Researcher: The target is the SMC-Scp complex subunit ScpB from Candidatus Woesearchaeota archaeon.

Target sequence: MKELKSKIEAVLFCIPEGVDTKKLARVCGIGSAGHVKTALQEMRKEFEESERGVRLMEKEGIWKFAIPDLHVPLVKEAAKPEIEKAILETLAFIAYKKSAKQSEVVKVRSNKAYNHIKHLEDHGFITAKQKGKTRLLSPTKKFYEYFNLREDEDIKVED

Starting minibinder: MSEEELEEFFEELEEEDPSFQRMVDALAEDEDDDESEEERREREKRKLRKLIAMLYFYYNKNQ

Predicted complex (target, then binder):
Amino acid sequence: MKELKSKIEAVLFCIPEGVDTKKLARVCGIGSAGHVKTALQEMRKEFEESERGVRLMEKEGIWKFAIPDLHVPLVKEAAKPEIEKAILETLAFIAYKKSAKQSEVVKVRSNKAYNHIKHLEDHGFITAKQKGKTRLLSPTKKFYEYFNLREDEDIKVED
Amino acid sequence: MSEEELEEFFEELEEEDPSFQRMVDALAEDEDDDESEEERREREKRKLRKLIAMLYFYYNKNQ
């Protein structure tokens, strides 16, 4: 049981989006998802009672670590977004062109751009439209509002 | 953003990220074989730097 909880903790640390009990059982080398579920329920209680910095949360069968509300301000300060400078650079390139092929963005920014593009889409700063076999990336209304820009004036950023 | 902060920001960017130069090249090479290729490239570089700085400033301000 202690060894199983240790394995579960390590797996959940590495998969922040969470994992279901069947996958945890496979990864931890346990033939019983029920055994894993029992361990998770015990861990959830232990984390709640022990004033730890994280909690174990479950939603629709997916288990993950989460930051308690008490620590959100602390974490916000410490993990103050580095939206990585690299992600902002990718966003600037897309915004400068106003409509950029994903393949062109990747060519210029390297394979890391795939992750940047996903991040920017997830946060609503860019949108993608299919055009044949490729995607065209464009800034959204949220982008212009968030960065205090006008859609037809971002090319006019001068000295 | 102060001039000092801008200089530090772009010093780091230009020294450690060769993809910035690729971005400038892509923006500057798109159409004309104009004699002012170097001037075009420098203009695009200046515009891109200002846009990046503005995004960084507003992102940090709003968050």
């Amino acid at each position: 049981m202690k060894e199983l909880k240790s394995k579960i903790e390590a797996v959940l640390f590495c998969i922040p989006e969470g994992v279901d009990t069947k996958k945890l059982a496979r990864v931890c080398g346990i033939g019983s998802a029920g055994h894993v579920k029992t361990a998770l329920q015990e861990m959830r209680k232990e984390f709640e009672e022990s004033e730890r910095g994280v909690r174990l949360m479950e939603k629709e069968g997916i288990w993950k670590f989460a930051i308690p509300d008490l620590h959100v301000p602390l974490v916000k300060e410490a993990a103050k977004p580095e939206i990585e400078k690299a992600i902002l650079e990718t966003l600037a390139f897309i915004a400068y062109k106003k409509s950029a092929k994903q393949s062109e963005v990747v060519k210029v920014r390297s394979n890391k751009a795939y992750n940047h593009i996903k991040h920017l889409e997830d946060h609503g700063f860019i949108t993608a439209k299919q055009k044949g076999k490729t995607r065209l990336l464009s800034p959204t209304k949220k982008f212009y509002e968030y960065f205090n820009l006008r859609e037809d004036e971002d090319i006019k950023v001068e000295d | 953003m102060s001039e000092e902060e801008l200089e530090e920001f772009f010093e780091e960017l230009e020294e450690e990220d060769p993809s910035f130069q690729r971005m400038v090249d892509a923006l500057a090479e798109d159409e004309d074989d104009d004699e002012s290729e170097e001037e075009r490239r420098e203009r695009e570089k200046r515009k891109l730097r200002k846009l990046i700085a503005m995004l960084y400033f507003y992102y940090n301000k709003n968050q």

Modeller: Every structure and binding outcome here is computed, with no experimental measurement behind it.

Researcher: How would you categorise F9R in the binder's first helix: predicted to enhance affinity, reduce it or leave it alone?

Modeller: Strongly affinity-enhancing, by prediction, so it becomes the baseline. Binder Phe9 rests against target Lys85, whereas Arg9 has no lasting partner. Binder Phe10 takes over at Lys85, and Ser19 gains a hydrogen bond to target Val108's backbone, although Asp17 loses its salt bridge to target Arg109. The benefit may come from the binder settling differently.

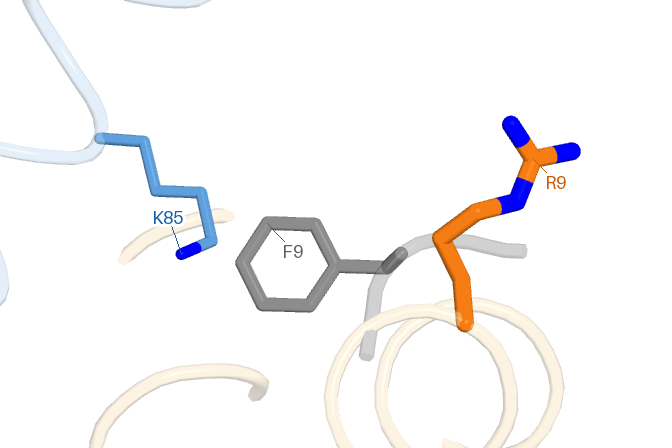
F9R beside target Lys85, with the old side chain gray, the new one orange and target residues blue. Each close-up shows one of several predicted models, with close polar atoms joined by dashes; the discussion ignores those that don't recur across predictions.

Researcher: With R22H and L51K, would you expect a stronger or weaker binder?

Modeller: Much weaker in the model, with no reliable placement on the target. In the baseline, Arg22 in the second helix hydrogen-bonds to target Val108's backbone, and Leu51 in the third lies against target Ala92, Tyr96 and Ile155. Burying lysine's charge there is plausibly costly, but the swaps aren't separated. Neither is kept.

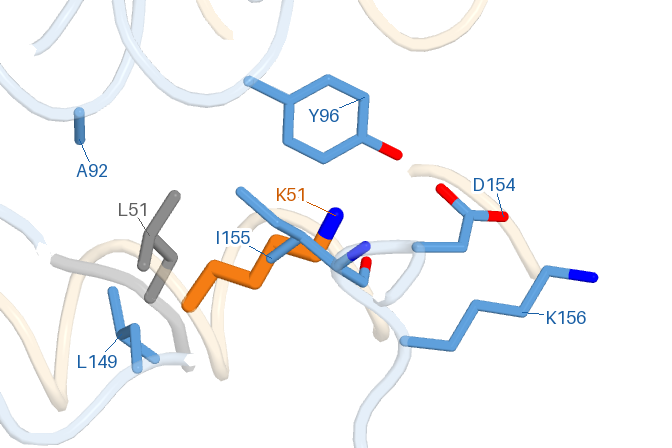
L51K laid onto the earlier pose, near target Ala92, Tyr96 and Ile155.

Researcher: In the model, do D30F and E44A tighten or loosen the complex?

Modeller: They tighten it, and both join the baseline. Binder Asp30 has no regular partner, while Phe30 lies against target Tyr96 and Lys97. Ala44 only grazes Tyr96, giving up Glu44's hydrogen bond, but binder Glu31 now supplies one. An aromatic ring should suit the tyrosine and the lysine's hydrocarbon stem, though either swap could account for the gain.

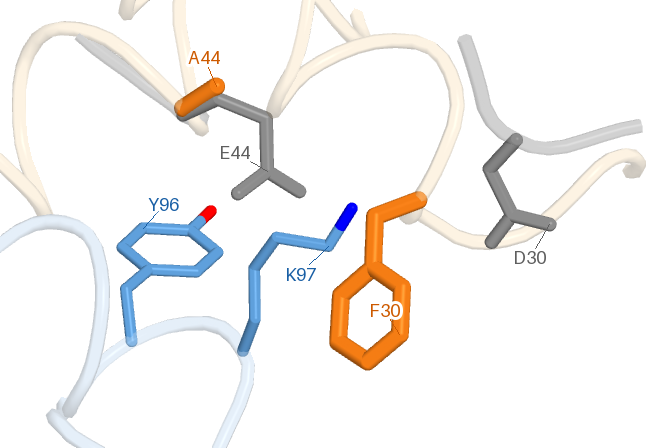
D30F and E44A by target Tyr96 and Lys97, with the old binder laid onto the new pose.

Researcher: How do R22N, L51I and L55I affect the bound state?

Modeller: It is predicted to be destabilised, so the baseline stays. Binder Asn22 hardly reaches target Val108, losing the backbone hydrogen bond. Ile51 loses target Ala95, while Ile55 keeps the hydrophobic pocket of target Leu91, Ala92, Phe143 and Phe147 and adds Leu88. Isoleucine branches near the backbone and suits helices less well than leucine, which may contribute alongside the lost bond.

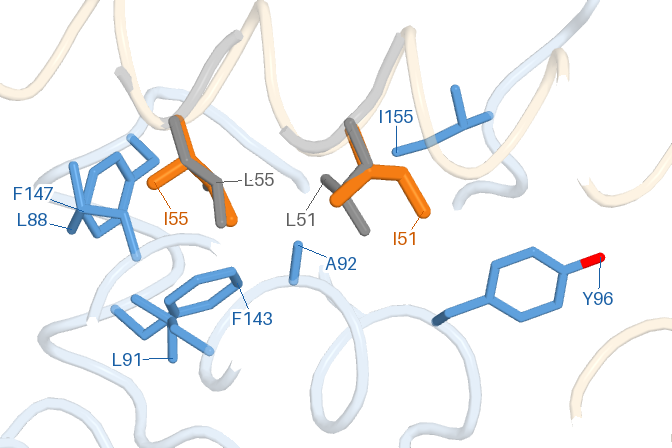
L51I and L55I among target Leu88, Leu91, Ala92, Tyr96, Phe143, Phe147 and Ile155.

Researcher: Tighter or looser binding after Y58P?

Modeller: Looser, as modelled, and it is dropped. Binder Tyr58 touches target Phe147 and hydrogen-bonds to Asn148; proline retains only Phe147. The neighbouring binder residues Tyr56 and Tyr59 also lose contacts. Proline lacks the backbone NH that a helix needs, so it probably disturbs the end of the third helix.

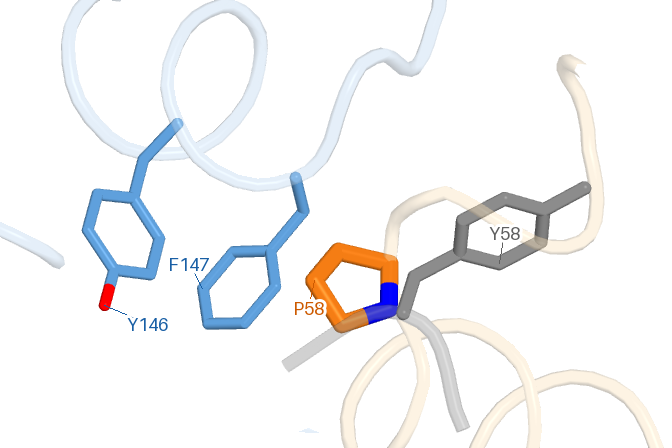
Y58P near target Tyr146 and Phe147, with the old binder laid onto the new pose.

Researcher: Which category does Y58Q fall into?

Modeller: About affinity-neutral in the prediction, leaving the baseline as it is. Binder Gln58 preserves both the contact with target Phe147 and the hydrogen bond to Asn148. The ring appears dispensable when a helix-friendly polar side chain makes the same bond.

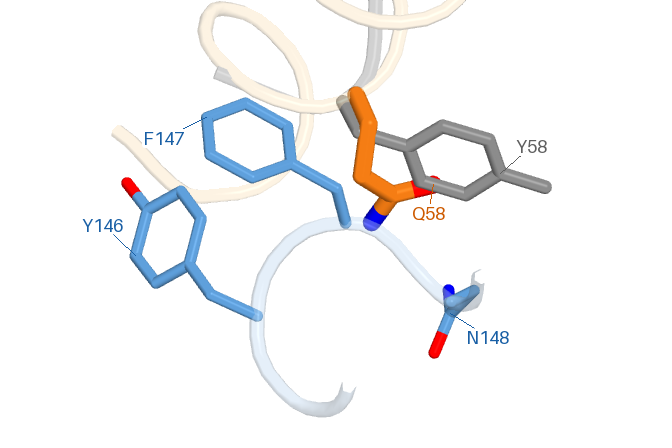
Y58Q beside target Tyr146, Phe147 and Asn148.

Researcher: Would R22Q, L48D and Y56H make a stronger or weaker binder?

Modeller: A far weaker one is predicted, with no dependable docking, so all are discarded. Besides Arg22's bond to target Val108, this variant alters binder Leu48, which touches target Ala92 and Tyr96, and Tyr56, which touches Lys85 and Leu88. Aspartate's charge seems ill suited to that nonpolar patch, but no swap can be singled out.

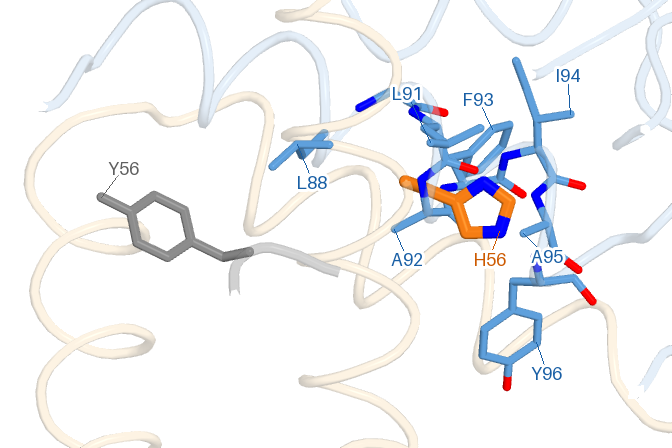
Y56H laid onto the earlier pose, near target Leu88, Leu91 and Ala92.

Researcher: Do R46M and N62Y tighten or loosen the modelled complex?

Modeller: They loosen it, and neither is retained. Binder Met46 touches target Val157 as arginine does. Tyr62, near the binder's end, stays against target Tyr146 but loses Asn62's hydrogen bond to its backbone. Binder Tyr59 also trades target Glu84 and Leu88 for Ile83. The missing bond or the missing charge could be responsible.

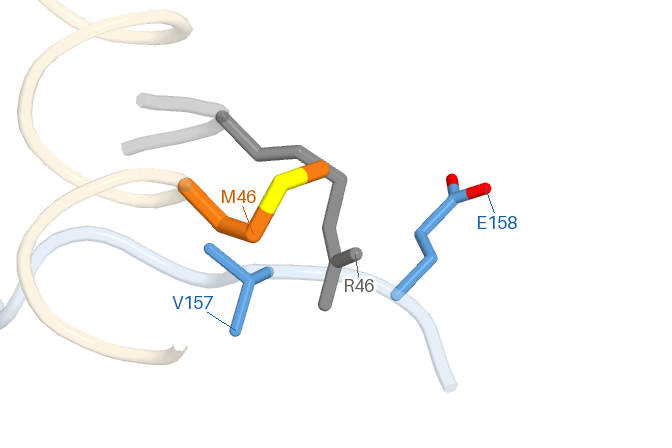
R46M beside target Val157 and Glu158.

Researcher: What do K50F and L55R do to the bound state?

Modeller: They severely destabilise it in the model, which finds no convincing arrangement. The baseline stands. Binder Lys50 touches target Ile155 and hydrogen-bonds to Lys156's backbone, something phenylalanine's side chain cannot do. Arg55 would bring a charge into Leu55's hydrophobic pocket. That looks the likelier problem, though both change at once.

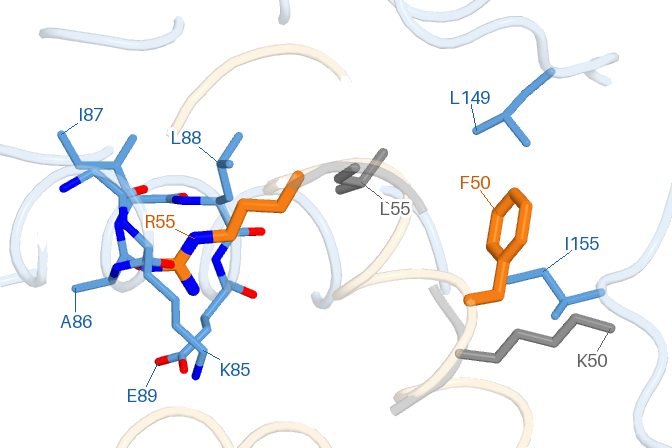
K50F and L55R laid onto the earlier pose, with target Leu88, Leu149 and Ile155 among the residues drawn.

Researcher: Is binding tighter or looser with L27M and F30H in the second helix?

Modeller: Much looser, by prediction, so both are dropped. Binder Leu27 spans target Phe93, Tyr96 and Lys97, while methionine reaches only Tyr96. His30 hydrogen-bonds to Lys97 but gives up phenylalanine's packing. Together they suggest that a new polar bond is poor compensation for uncovering this surface.

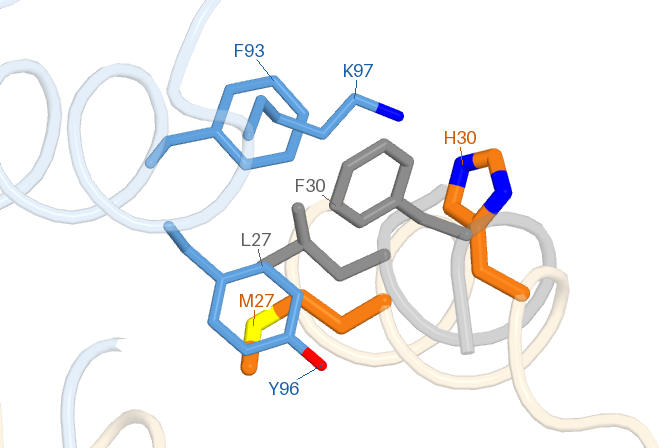
L27M and F30H against target Phe93, Tyr96 and Lys97.

Researcher: How would you categorise E14R, A44S and L55F together?

Modeller: Predicted to be strongly affinity-reducing, with no trustworthy bound structure, and none is kept. Binder Glu14 forms a salt bridge with target Lys85, which arginine would repel, although it might favor nearby Glu89. Ala44 only brushes target Tyr96. Phe55 stays hydrophobic but may be too bulky for the leucine's pocket. Their separate effects are unknown.

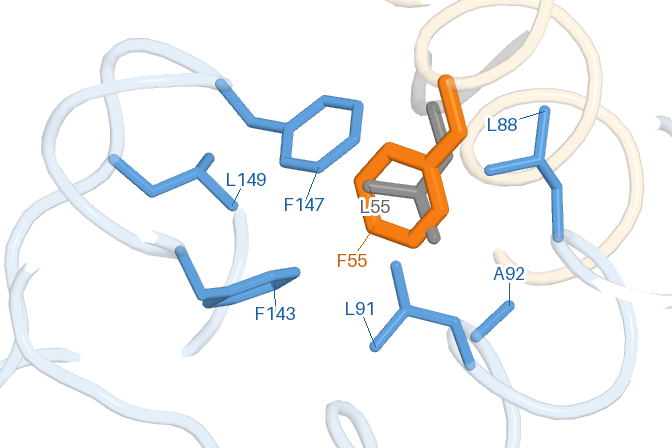
L55F among target Leu88, Leu91, Ala92, Phe143, Phe147 and Leu149.

Researcher: Would you expect a stronger or weaker binder from E37P, E42R and Y58Q?

Modeller: Stronger, in the model, and all three enter the baseline. Binder positions 37 and 42, early in the third helix, have no consistent target partner before or after. Gln58 holds target Phe147 and Asn148, and binder Arg22 gains a hydrogen bond to target Ser110.

Since Y58Q alone is neutral, the other swaps probably matter, but their contacts don't show how. Proline can suit a helix's start, and the added positive charge may complement the target's acidic tail.

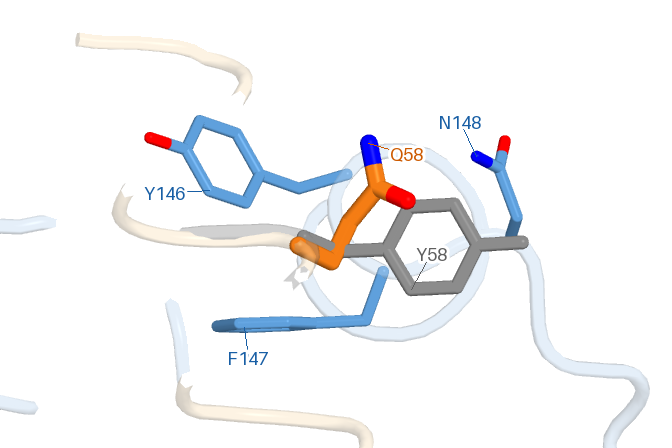
Y58Q next to target Tyr146, Phe147 and Asn148.

Researcher: Do F10Y and F30V tighten or loosen the computed complex?

Modeller: They loosen it, so the baseline is unchanged. Binder Tyr10 only skims target Lys85, where phenylalanine sits against it, and Glu14's salt bridge to that lysine disappears. The smaller Val30 keeps target Tyr96 but loses Lys97. Reduced packing at either site could explain the result.

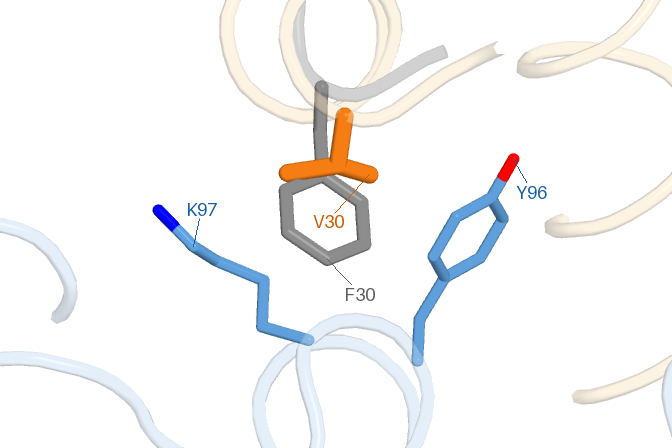
F30V beside target Tyr96 and Lys97.

Researcher: What is the impact of M23L on the bound state?

Modeller: It is greatly destabilised in the prediction, so methionine stays. Binder Leu23 keeps Met23's partners, target Phe93, Val108 and Arg109, and even adds Glu89. However, binder Ser19 loses its hydrogen bond to Val108's backbone, and Arg22 no longer lies against that valine. Branched leucine may fit less well than flexible methionine, although the contacts hardly explain so large a drop.

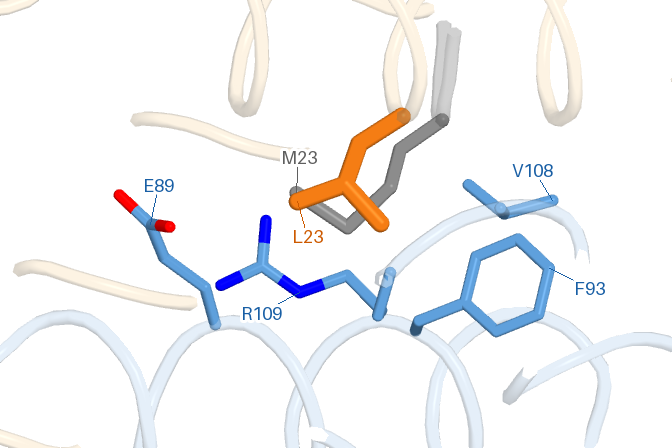
M23L among target Glu89, Phe93, Val108 and Arg109.

Researcher: Tighter or looser after R46L?

Modeller: Looser is the prediction, and arginine remains. In this baseline, binder Arg46 touches target Val157, hydrogen-bonds to Glu158's backbone and forms a salt bridge with Asp159. Leucine keeps only Val157, though binder Arg42 picks up Asp159. As with the methionine variant, hydrophobic contact alone seems insufficient beside this acidic tail.

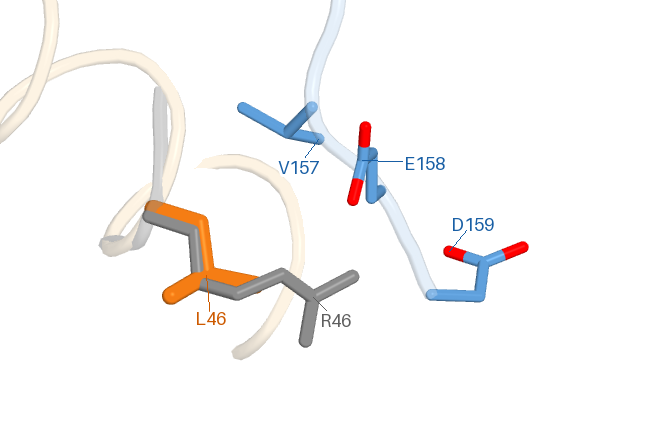
R46L beside target Val157, Glu158 and Asp159.

Researcher: Where does L55A fall: enhancing, reducing or neutral?

Modeller: Affinity-reducing, as computed, so it isn't adopted. Binder Ala55 touches only target Phe147, losing Leu91, Ala92 and Phe143. Binder Leu51 and Met54 gain contacts nearby, but apparently cannot make up for an underfilled pocket. This swap stands alone, so it directly supports leucine here.

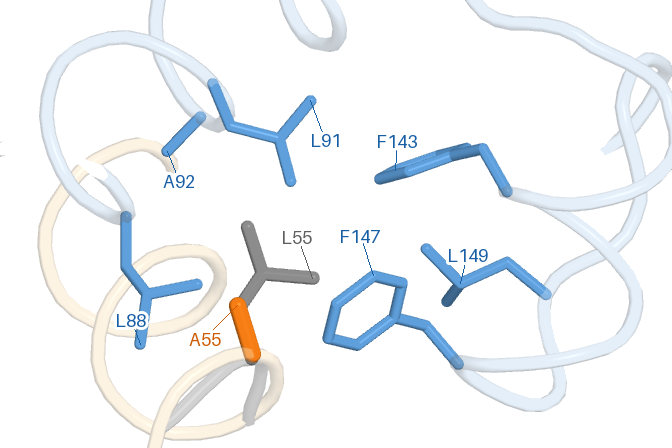
L55A among target Leu88, Leu91, Ala92, Phe143, Phe147 and Leu149.

Researcher: Would E31K, A44F and Y59F give a stronger or weaker binder?

Modeller: Much weaker in the model, and the baseline holds. Binder Lys31 loses Glu31's hydrogen bond and packing with target Tyr96, while Phe44 moves against Tyr96 and Val157. Phe59 loses target Leu88 but gains Phe125 and a backbone hydrogen bond to Tyr146. Losing Glu31's bond or crowding Tyr96 might outweigh these additions, but the cause isn't isolated.

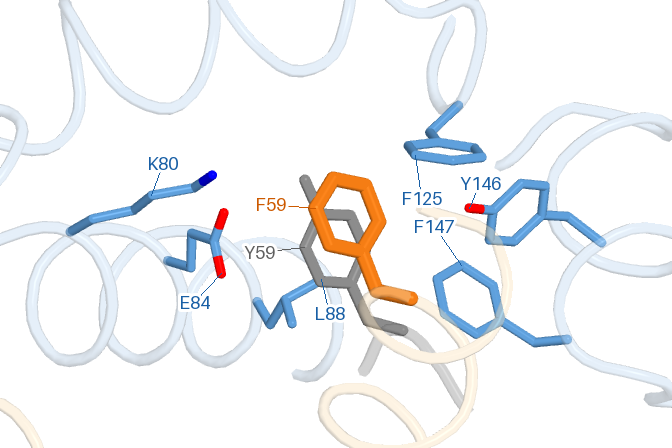
Y59F among target Glu84, Leu88, Phe125, Tyr146 and Phe147.

Researcher: Which design comes out best overall?

Modeller: The one carrying F9R, D30F, E37P, E42R, E44A and Y58Q. It is predicted to bind far better than the start, and its interface is modelled with confidence.

Final sequence: MSEEELEERFEELEEEDPSFQRMVDALAEFEDDDESPEERRRRAKRKLRKLIAMLYFQYNKNQ

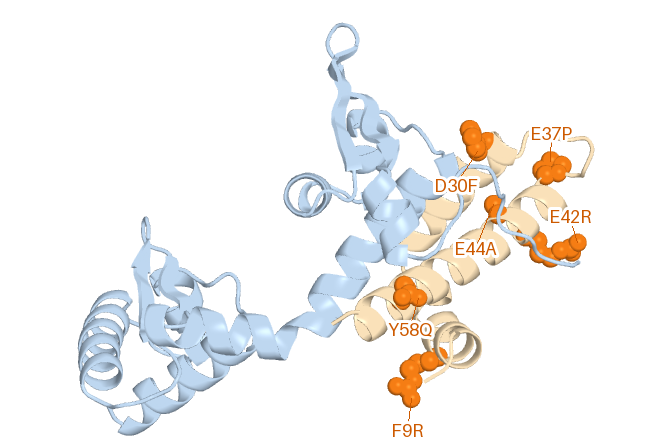
The final complex, with the target pale blue, the binder pale orange and side chains differing from the start as orange spheres.

Researcher: What does this target want from a binder?

Modeller: The predictions favor a closely fitted hydrophobic centre. Binder Leu55 fills the pocket of target Leu91, Ala92, Phe143 and Phe147, flanked by Leu48, Leu51, Tyr56 and Tyr59. On the second helix, flexible Met23 meets target Phe93 and Val108, while Leu27 and Phe30 cover Tyr96 and Lys97.

Around that centre, they favor polar partners: binder Ser19 and Arg22 for target Val108's backbone, Glu31 for Tyr96, Arg46 for the acidic tail, glutamine or tyrosine at 58 for Asn148, and Asn62 for Tyr146's backbone. At binder position 9, arginine is preferred to phenylalanine despite making no lasting contact.

The clearest things to avoid, each shown by a single swap, are shrinking Leu55, putting leucine at 23 or 46, and placing proline at 58. Variants with several swaps also argue, less directly, against charge at 48, 51 or 55, extra bulk at 55, and less packing at 27 and 30.